Q: The target is an Hsp20/alpha crystallin family protein.

Target sequence: MTRHRPEHAMELYRDDDTYVVYVELPGYDESEIDIRWHDRRLTISAERTTDDDRRAVFHRSMGLPREIHADAIDATYEEGVLEVTLPIADPGSRPGQEISLD

Starting binder: PLYEKKFTIKIGKYTVKIKIEIHEEYVYVSAYIDSPNIIFGIYRIYVVDDIEGLLKNKKKLKKLINKLYDEVIEEAKEVLAQN

The two are predicted to dock like this:
Amino acid sequence: MTRHRPEHAMELYRDDDTYVVYVELPGYDESEIDIRWHDRRLTISAERTTDDDRRAVFHRSMGLPREIHADAIDATYEEGVLEVTLPIADPGSRPGQEISLD
Amino acid sequence: PLYEKKFTIKIGKYTVKIKIEIHEEYVYVSAYIDSPNIIFGIYRIYVVDDIEGLLKNKKKLKKLINKLYDEVIEEAKEVLAQN
């Protein structure tokens, strides 16, 4: 039934020309989660106050070696799991063409 | 994981547990603290094109491990300075 890997808080998959990231963030409200893409790094930050009055602060980040279509990044949060999809702008499956700007 | 290395270090009064794992397509770095006033975790993934080449080159591997360790420690220090 379960396909979730509880031993890691963040999982990364590559599906063709898309990276898919899963992050376990149970017990958070969407307003407590911040997702940013900047300078080839995806950052997921979450902060809340626990029932015993402690700050719970989680920072998750991922540096990717490939260019990402930033305007096409999608994120959904359901049942305590955040799913982020990041379409690769210049996937390695292309015939090695590279557009250089001088 | 194809490679794993764990560290435990003190930053001020906090005990920080660090783990660096190398998988078939990426490197995973984590730093975790559970203390009376804060629970936090830093998790970083780095996608690497030539994992096999990295594992075969001990000098390059050691340099990467040191860089990742230093970076996650600096981030942990920043978070802990706010608490």
């Amino acid at each position: 039934m379960t396909r979730h890997r509880p031993e890691h808080a963040m999982e990364l998959y590559r599906d063709d020309d898309t990276y898919v990231v899963y992050v376990e963030l149970p017990g958070y409200d969407e307003s407590e989660i911040d997702i940013r893409w900047h300078d080839r790094r995806l950052t997921i930050s979450a902060e809340r106050t626990t029932d015993d009055d402690r700050r719970a602060v989680f920072h998750r980040s991922m540096g990717l070696p490939r260019e990402i279509h930033a305007d096409a990044i999608d994120a959904t949060y359901e049942e305590g799991v955040l799913e982020v999809t990041l379409p690769i702008a210049d996937p390695g499956s292309r015939p090695g063409q590279e557009i250089s700007l001088d | 994981p194809l490679y794993e290395k764990k560290f435990t270090i003190k930053i001020g009064k906090y005990t920080v547990k660090i783990k660096i794992e190398i998988h078939e397509e990426y490197v995973y770095v984590s730093a975790y603290i559970d203390s009376p006033n804060i629970i936090f975790g830093i998790y970083r993934i780095y996608v690497v094109d030539d994992i096999e080449g990295l594992l075969k080159n001990k000098k390059k591997l050691k340099k990467l491990i040191n860089k990742l360790y230093d970076e996650v420690i600096e981030e942990a220090k920043e978070v802990l300075a706010q608490n």

A: Every structure and every change in binding here comes from prediction, not measurement.

Q: The first trial is E75L. The binder's E75, in its second helix, only grazes target H59. What does leucine do?

A: It scores about level with the start, which remains the best design so far. L75 rests against target H59, but the closer contact brings no clear benefit.

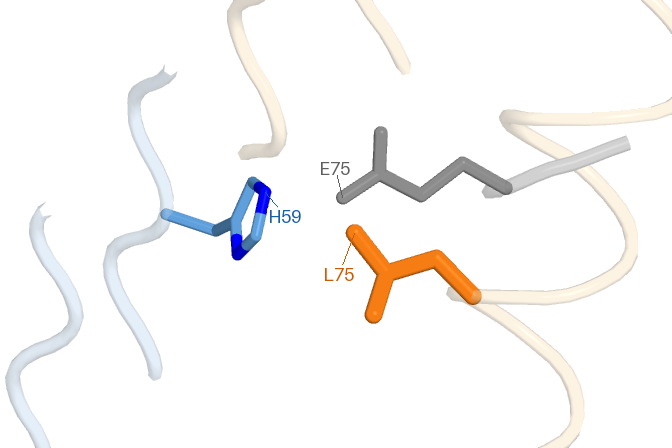
E75L beside target H59, with the old side chain gray, the new one orange and target residues blue. Only one of the repeated predictions is pictured each time, with dashes for its possible hydrogen bonds; the text goes by what most predictions agree on, which may be fewer bonds.

Q: What about I45H? In the binder's fourth strand, I45 touches target M10, L12 and M62, and its backbone pairs with target S61 and G63.

A: The calculation is indifferent, so I45 stays. Histidine loses target L12 but keeps the other contacts, including the backbone hydrogen bonds, which may be why it is tolerated.

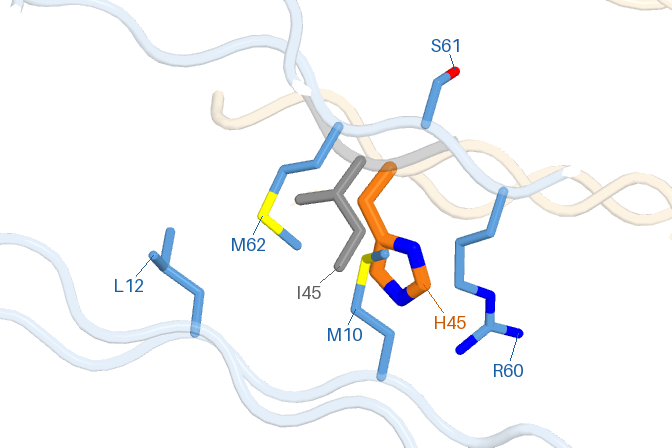
I45H among target M10, L12, R60, S61 and M62.

Q: The next trial combines I45V, V47E and D49E. Binder V47 bonds to the backbone of target G63 and lies against target P65, while binder D49, in a loop, has no steady partner.

A: The predicted stability hardly changes, and none is kept. The binder shifts: V45 touches target L12 and P65, E47 forms a salt bridge with target R66, and E49 meets target R94. Several contacts with target R54 disappear, so gains and losses may cancel.

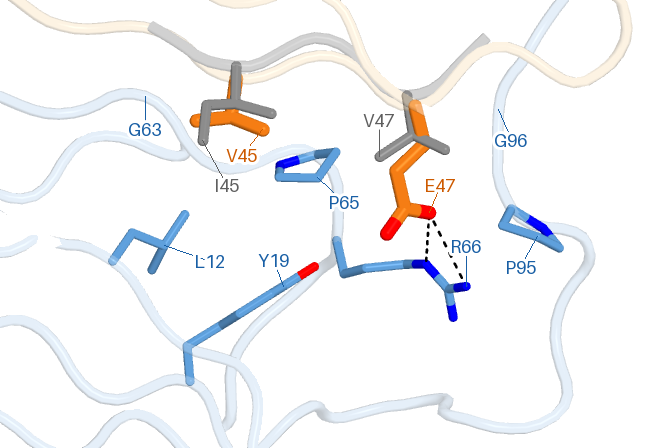
I45V and V47E near target L12, G63, P65 and R66, with the old binder laid onto the new pose.

Q: And I42S? This isoleucine, also in the binder's fourth strand, just brushes target H59.

A: It is predicted to stabilize the complex greatly, giving a new best design so far. Serine itself only skims target H59 and R60, but binder F40 now reaches target H59, Y43 reaches target P6, and I45 gains a backbone hydrogen bond to target R41. A smaller side chain may let the strand settle against the target, though serine's own contacts don't explain so large a gain.

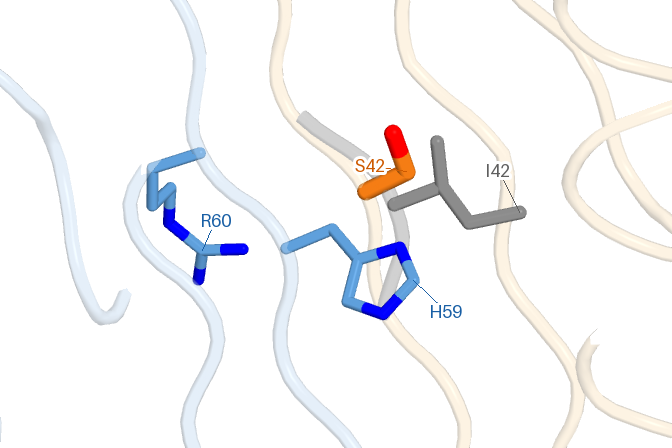
I42S next to target H59 and R60.

Q: With S42 in place, binder E75 touches target H59 and hydrogen-bonds to it. How does E75K fare?

A: It scores far below the best design so far and is dropped. Lysine still touches target H59, but the hydrogen bond goes, as does binder F40's contact with that histidine. Those losses may account for the cost in this setting.

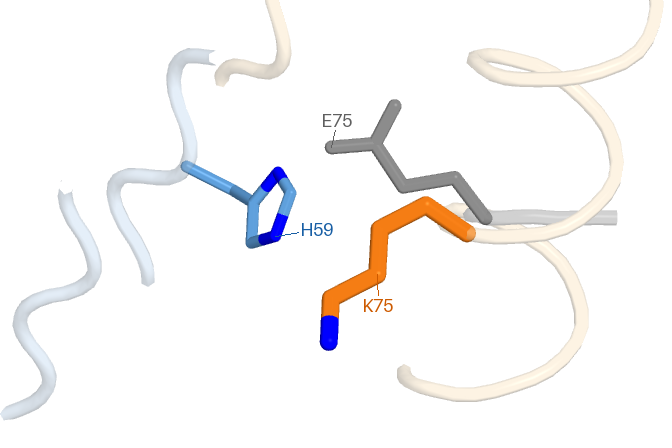
E75K beside target H59.

Q: Suppose E75K comes with G41N and Y43A. Binder G41 pairs with the backbone of target V57 and H59. Binder Y43 pairs with target H59 and S61, and touches target P6, M10 and R60.

A: The trio is computed to be favorable, and all three carry forward. The pose shifts with that pairing intact. N41 adds contact with target F58 and a hydrogen bond to target R60, A43 still touches R60, and K75 lies against target H59. Binder S42 now hydrogen-bonds to that histidine, perhaps replacing the bond from E75. That could explain why lysine is tolerated here, but no single mutation can take the credit.

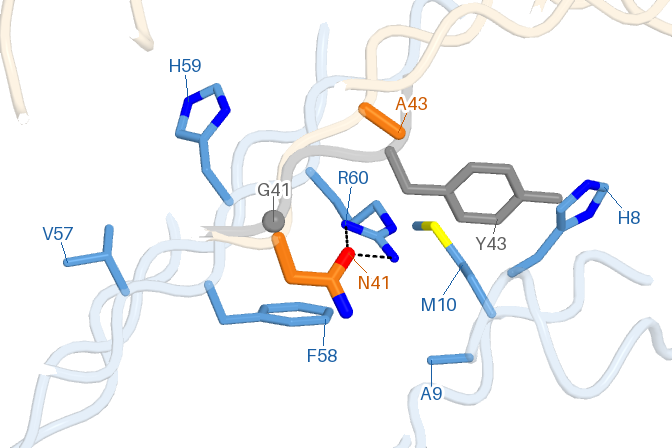
Y43A and G41N with target M10, V57, F58, H59 and R60.

Q: What happens with V47T? Binder V47 now nestles among target L12, M62, G63, L64 and P65.

A: It is expected to hurt, so valine stays. Threonine keeps only a faint contact with target G63, and the backbone pairing there is lost. The two side chains are similar in shape, which suggests that a hydroxyl suits this mostly nonpolar patch poorly.

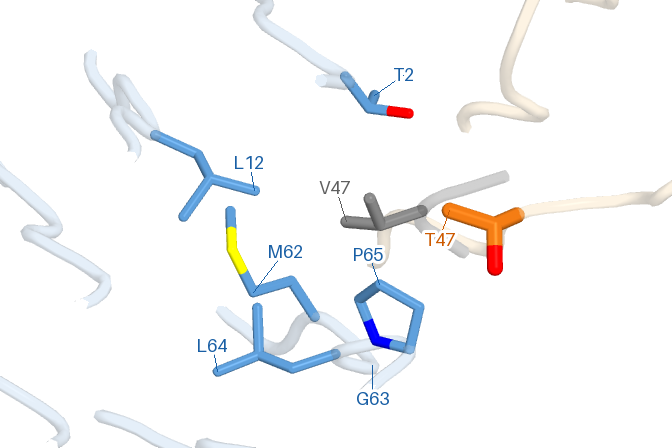
V47T amid target L12, M62, G63, L64 and P65.

Q: How about S35W, A43H and V47F together? Binder S35 makes a backbone hydrogen bond to target R54, A43 touches target R60, and V47 occupies that same patch.

A: The calculation disfavors the set, and it is discarded. W35 keeps its bond, and H43 adds a hydrogen bond to target R60. F47 touches target P6, L12 and M62 but no longer pairs with target G63. The ring may be too bulky to hold the strand in place, though its effect isn't isolated.

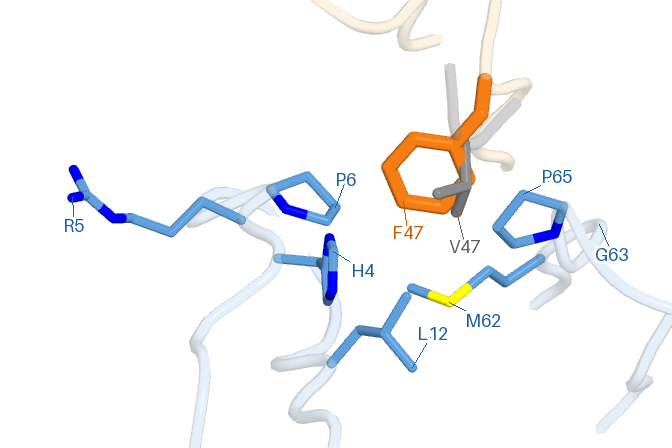
V47F near target P6, L12, M62, G63 and P65.

Q: Next come P1M and Y28S. Binder P1 has no lasting target contact, and Y28, in the third strand, leans on target H8.

A: The pair is computed to be about neutral, and neither is adopted. Neither new residue holds on to the target, so the contact with target H8 looks dispensable.

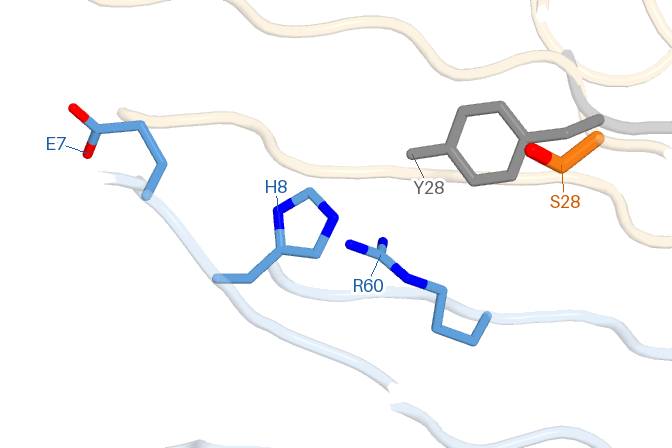
Y28S near target E7, H8 and R60.

Q: What of N37Y? This binder loop residue pairs with the backbone of target R55.

A: It scores much the same, and N37 remains. Tyrosine preserves the pairing, as is plausible for a bond that uses no side-chain atoms.

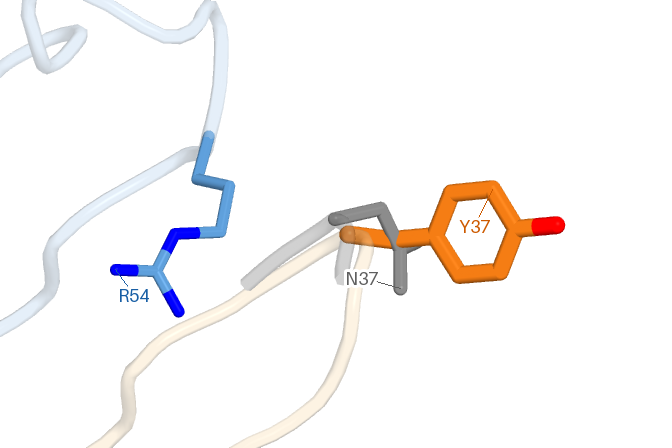
N37Y beside target R54.

Q: And A43D with I45Q? Both binder positions pair with the target's strand, A43 also touching target R60 and I45 target M62.

A: They are predicted to destabilize the complex severely and are rejected. D43 makes a salt bridge with target R60, and Q45 still touches target M62, but binder N41 loses its hydrogen bonds to R60 and its contact with target F58. Aspartate may draw the arginine away, or glutamine may suit the methionine poorly. The trial can't separate these, and histidine's earlier tolerance at binder position 45 argues against blaming polarity alone.

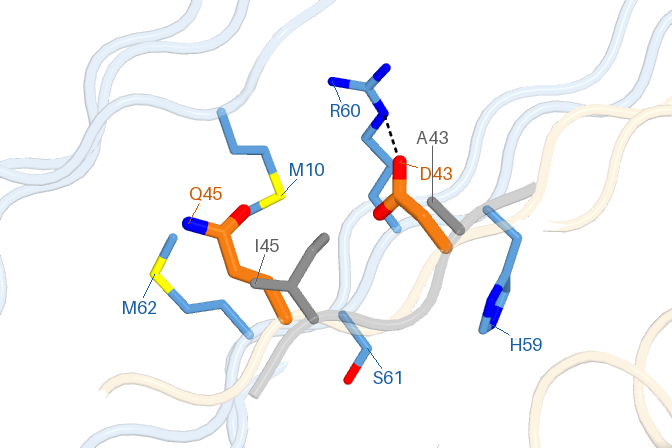
I45Q and A43D with target M10, H59, R60, S61 and M62.

Q: What if Y28S is paired with E25I? Binder E25 sits in a loop without a steady partner, and Y28 still touches target H8.

A: This pair is favored by the calculation and becomes the best design so far. The pose shifts, I25 lies against target L12 and Y13, and binder Y26 meets target M10 and L12. S28 makes no steady contact. Since Y28S is neutral alongside P1M, the added nonpolar contact around I25 is the likelier cause.

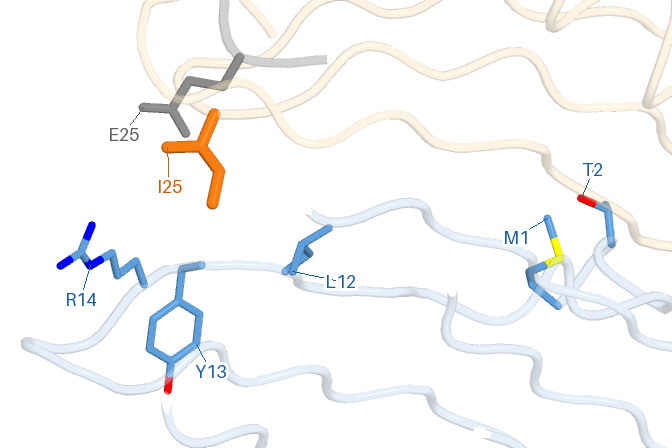
E25I near target L12, Y13 and R14.

Q: From there, a trial makes I25V, P36I and A43I. Binder I25 has those new contacts, loop residue P36 grazes target R54, and A43 lies against target R60.

A: The variant scores far below the best design so far and is set aside. It has no reliably predicted placement on the target, so contacts can't explain the drop or single out a mutation.

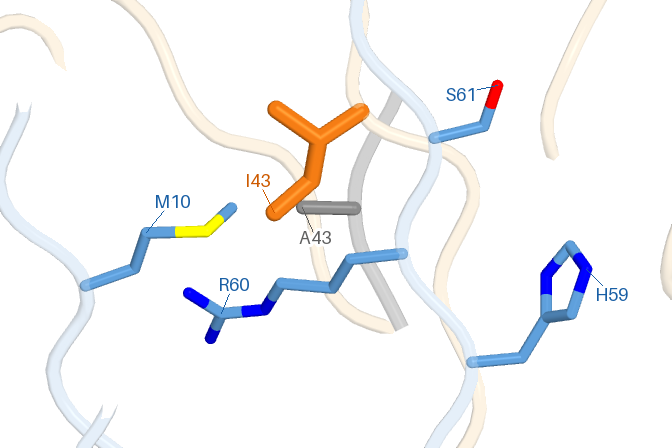
A43I with target M10, H59, R60 and S61.

Q: How do D34N and N83F fare? Binder D34 forms salt bridges with target R5 and R54, and N83, at the binder's end, hydrogen-bonds to target R55.

A: They are expected neither to help nor to hurt, and aren't kept. N34 hydrogen-bonds to target R54 and F83 rests on target R55, perhaps making up for the lost polar interactions.

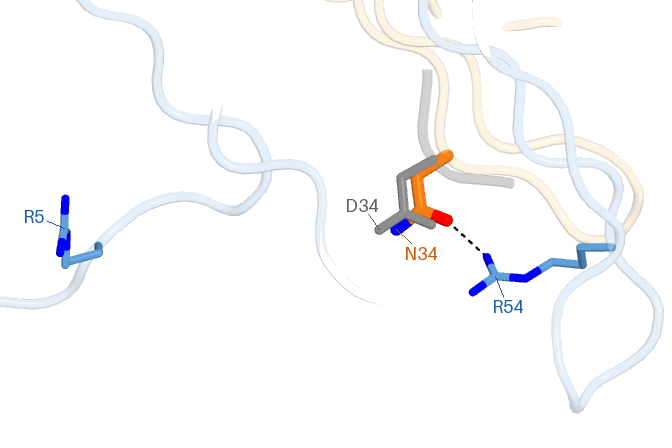
D34N beside target R5 and R54.

Q: What about I39V with A43S? Binder I39 touches target R54 and pairs with the backbone of target R55 and V57, while A43 touches target R60.

A: The result is roughly a tie, so the design is unchanged. Both residues keep those contacts, and S43 adds a hydrogen bond to target R60 without evident benefit. The preserved backbone pairing probably matters more.

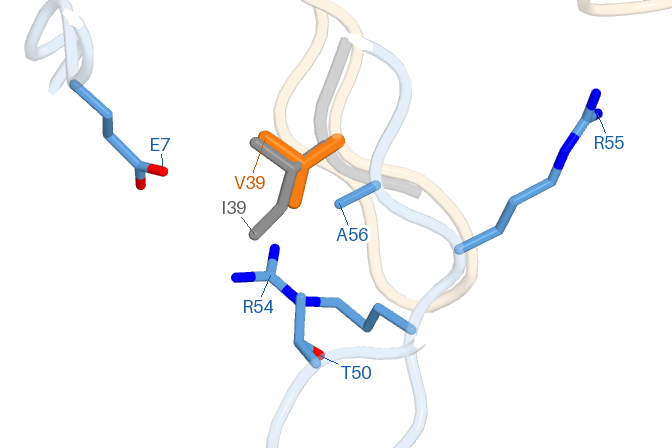
I39V among target T50, R54, R55 and A56.

Q: And I39L with R44K? Binder I39 sits as before, and R44 touches target S61, close to the positive charge of target R41.

A: Predicted stability stays about the same, and neither carries forward. L39 adds contact with target A56, and K44 touches target H59 and S61. Both mutations conserve the side chain's character, which may be why little changes.

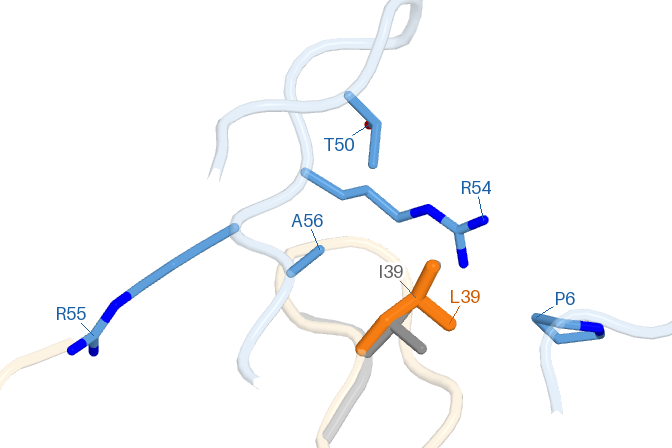
I39L among target T50, R54, R55 and A56.

Q: What does F40A do? The ring of binder F40 lies against target V57.

A: It is computed to make little difference, and F40 stays. Alanine scarcely reaches target V57, and binder S42 loses its hydrogen bond to target H59, so neither interaction seems essential in this design.

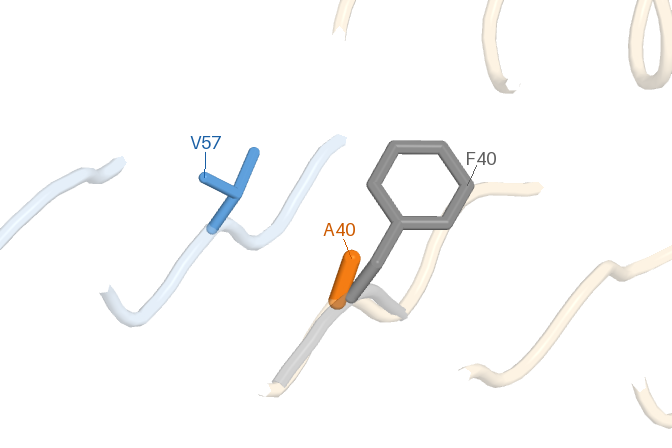
F40A next to target V57.

Q: How about D34V, at the binder aspartate that bridges to target R5 and R54?

A: It scores on a par with the best design so far, so D34 is retained. Valine only brushes target R54 and forms no salt bridge. Those bridges may add little because water competes for the charged groups.

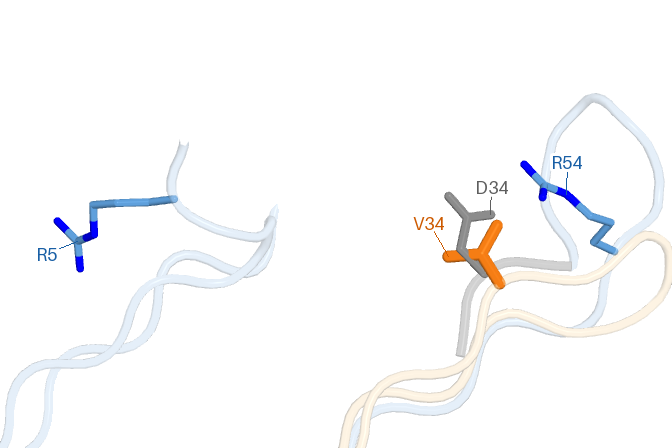
D34V beside target R5 and R54.

Q: Which design is best overall?

A: The one carrying E25I, Y28S, G41N, I42S, Y43A and E75K. It scores far above the start, and its interface is predicted with confidence.

Final binder: PLYEKKFTIKIGKYTVKIKIEIHEIYVSVSAYIDSPNIIFNSARIYVVDDIEGLLKNKKKLKKLINKLYDEVIEKAKEVLAQN

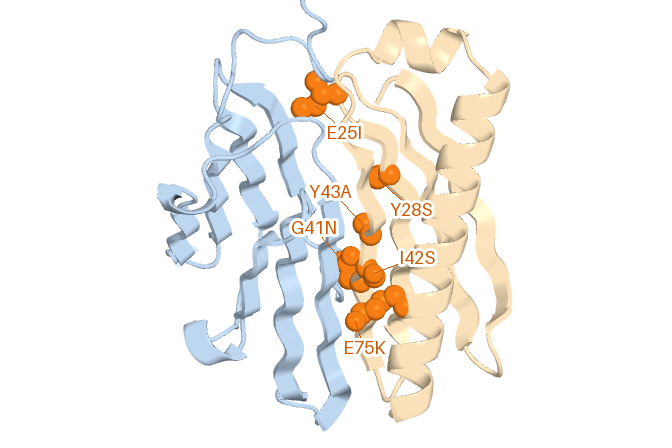
The whole final complex, with the target pale blue, the binder pale orange and side chains that differ from the start as orange spheres.

Q: So what does this target want from a binder?

A: The predictions favor a strand that pairs with the target's own, using the backbone of binder positions 39, 41, 43, 45 and 47 along target R55 to G63. In its middle, they strongly prefer small serine to isoleucine at binder position 42, and favor N41 and A43, near target R60, as a set with K75.

They also favor nonpolar side chains toward target M10, L12, Y13, M62 and P65, supplied by binder I25, Y26, I45 and V47. Position 45 tolerates histidine, whereas 47 prefers valine to threonine, although glutamate there passes in a combination that shifts the pose. Binder positions 34, 37, 39 and 40 accept the substitutions tried.

The predictions argue against E75K alone where glutamate bonds to target H59, and against the combinations placing histidine, aspartate or isoleucine at binder position 43. An added salt bridge or hydrogen bond is not, by itself, a reason to expect stronger binding.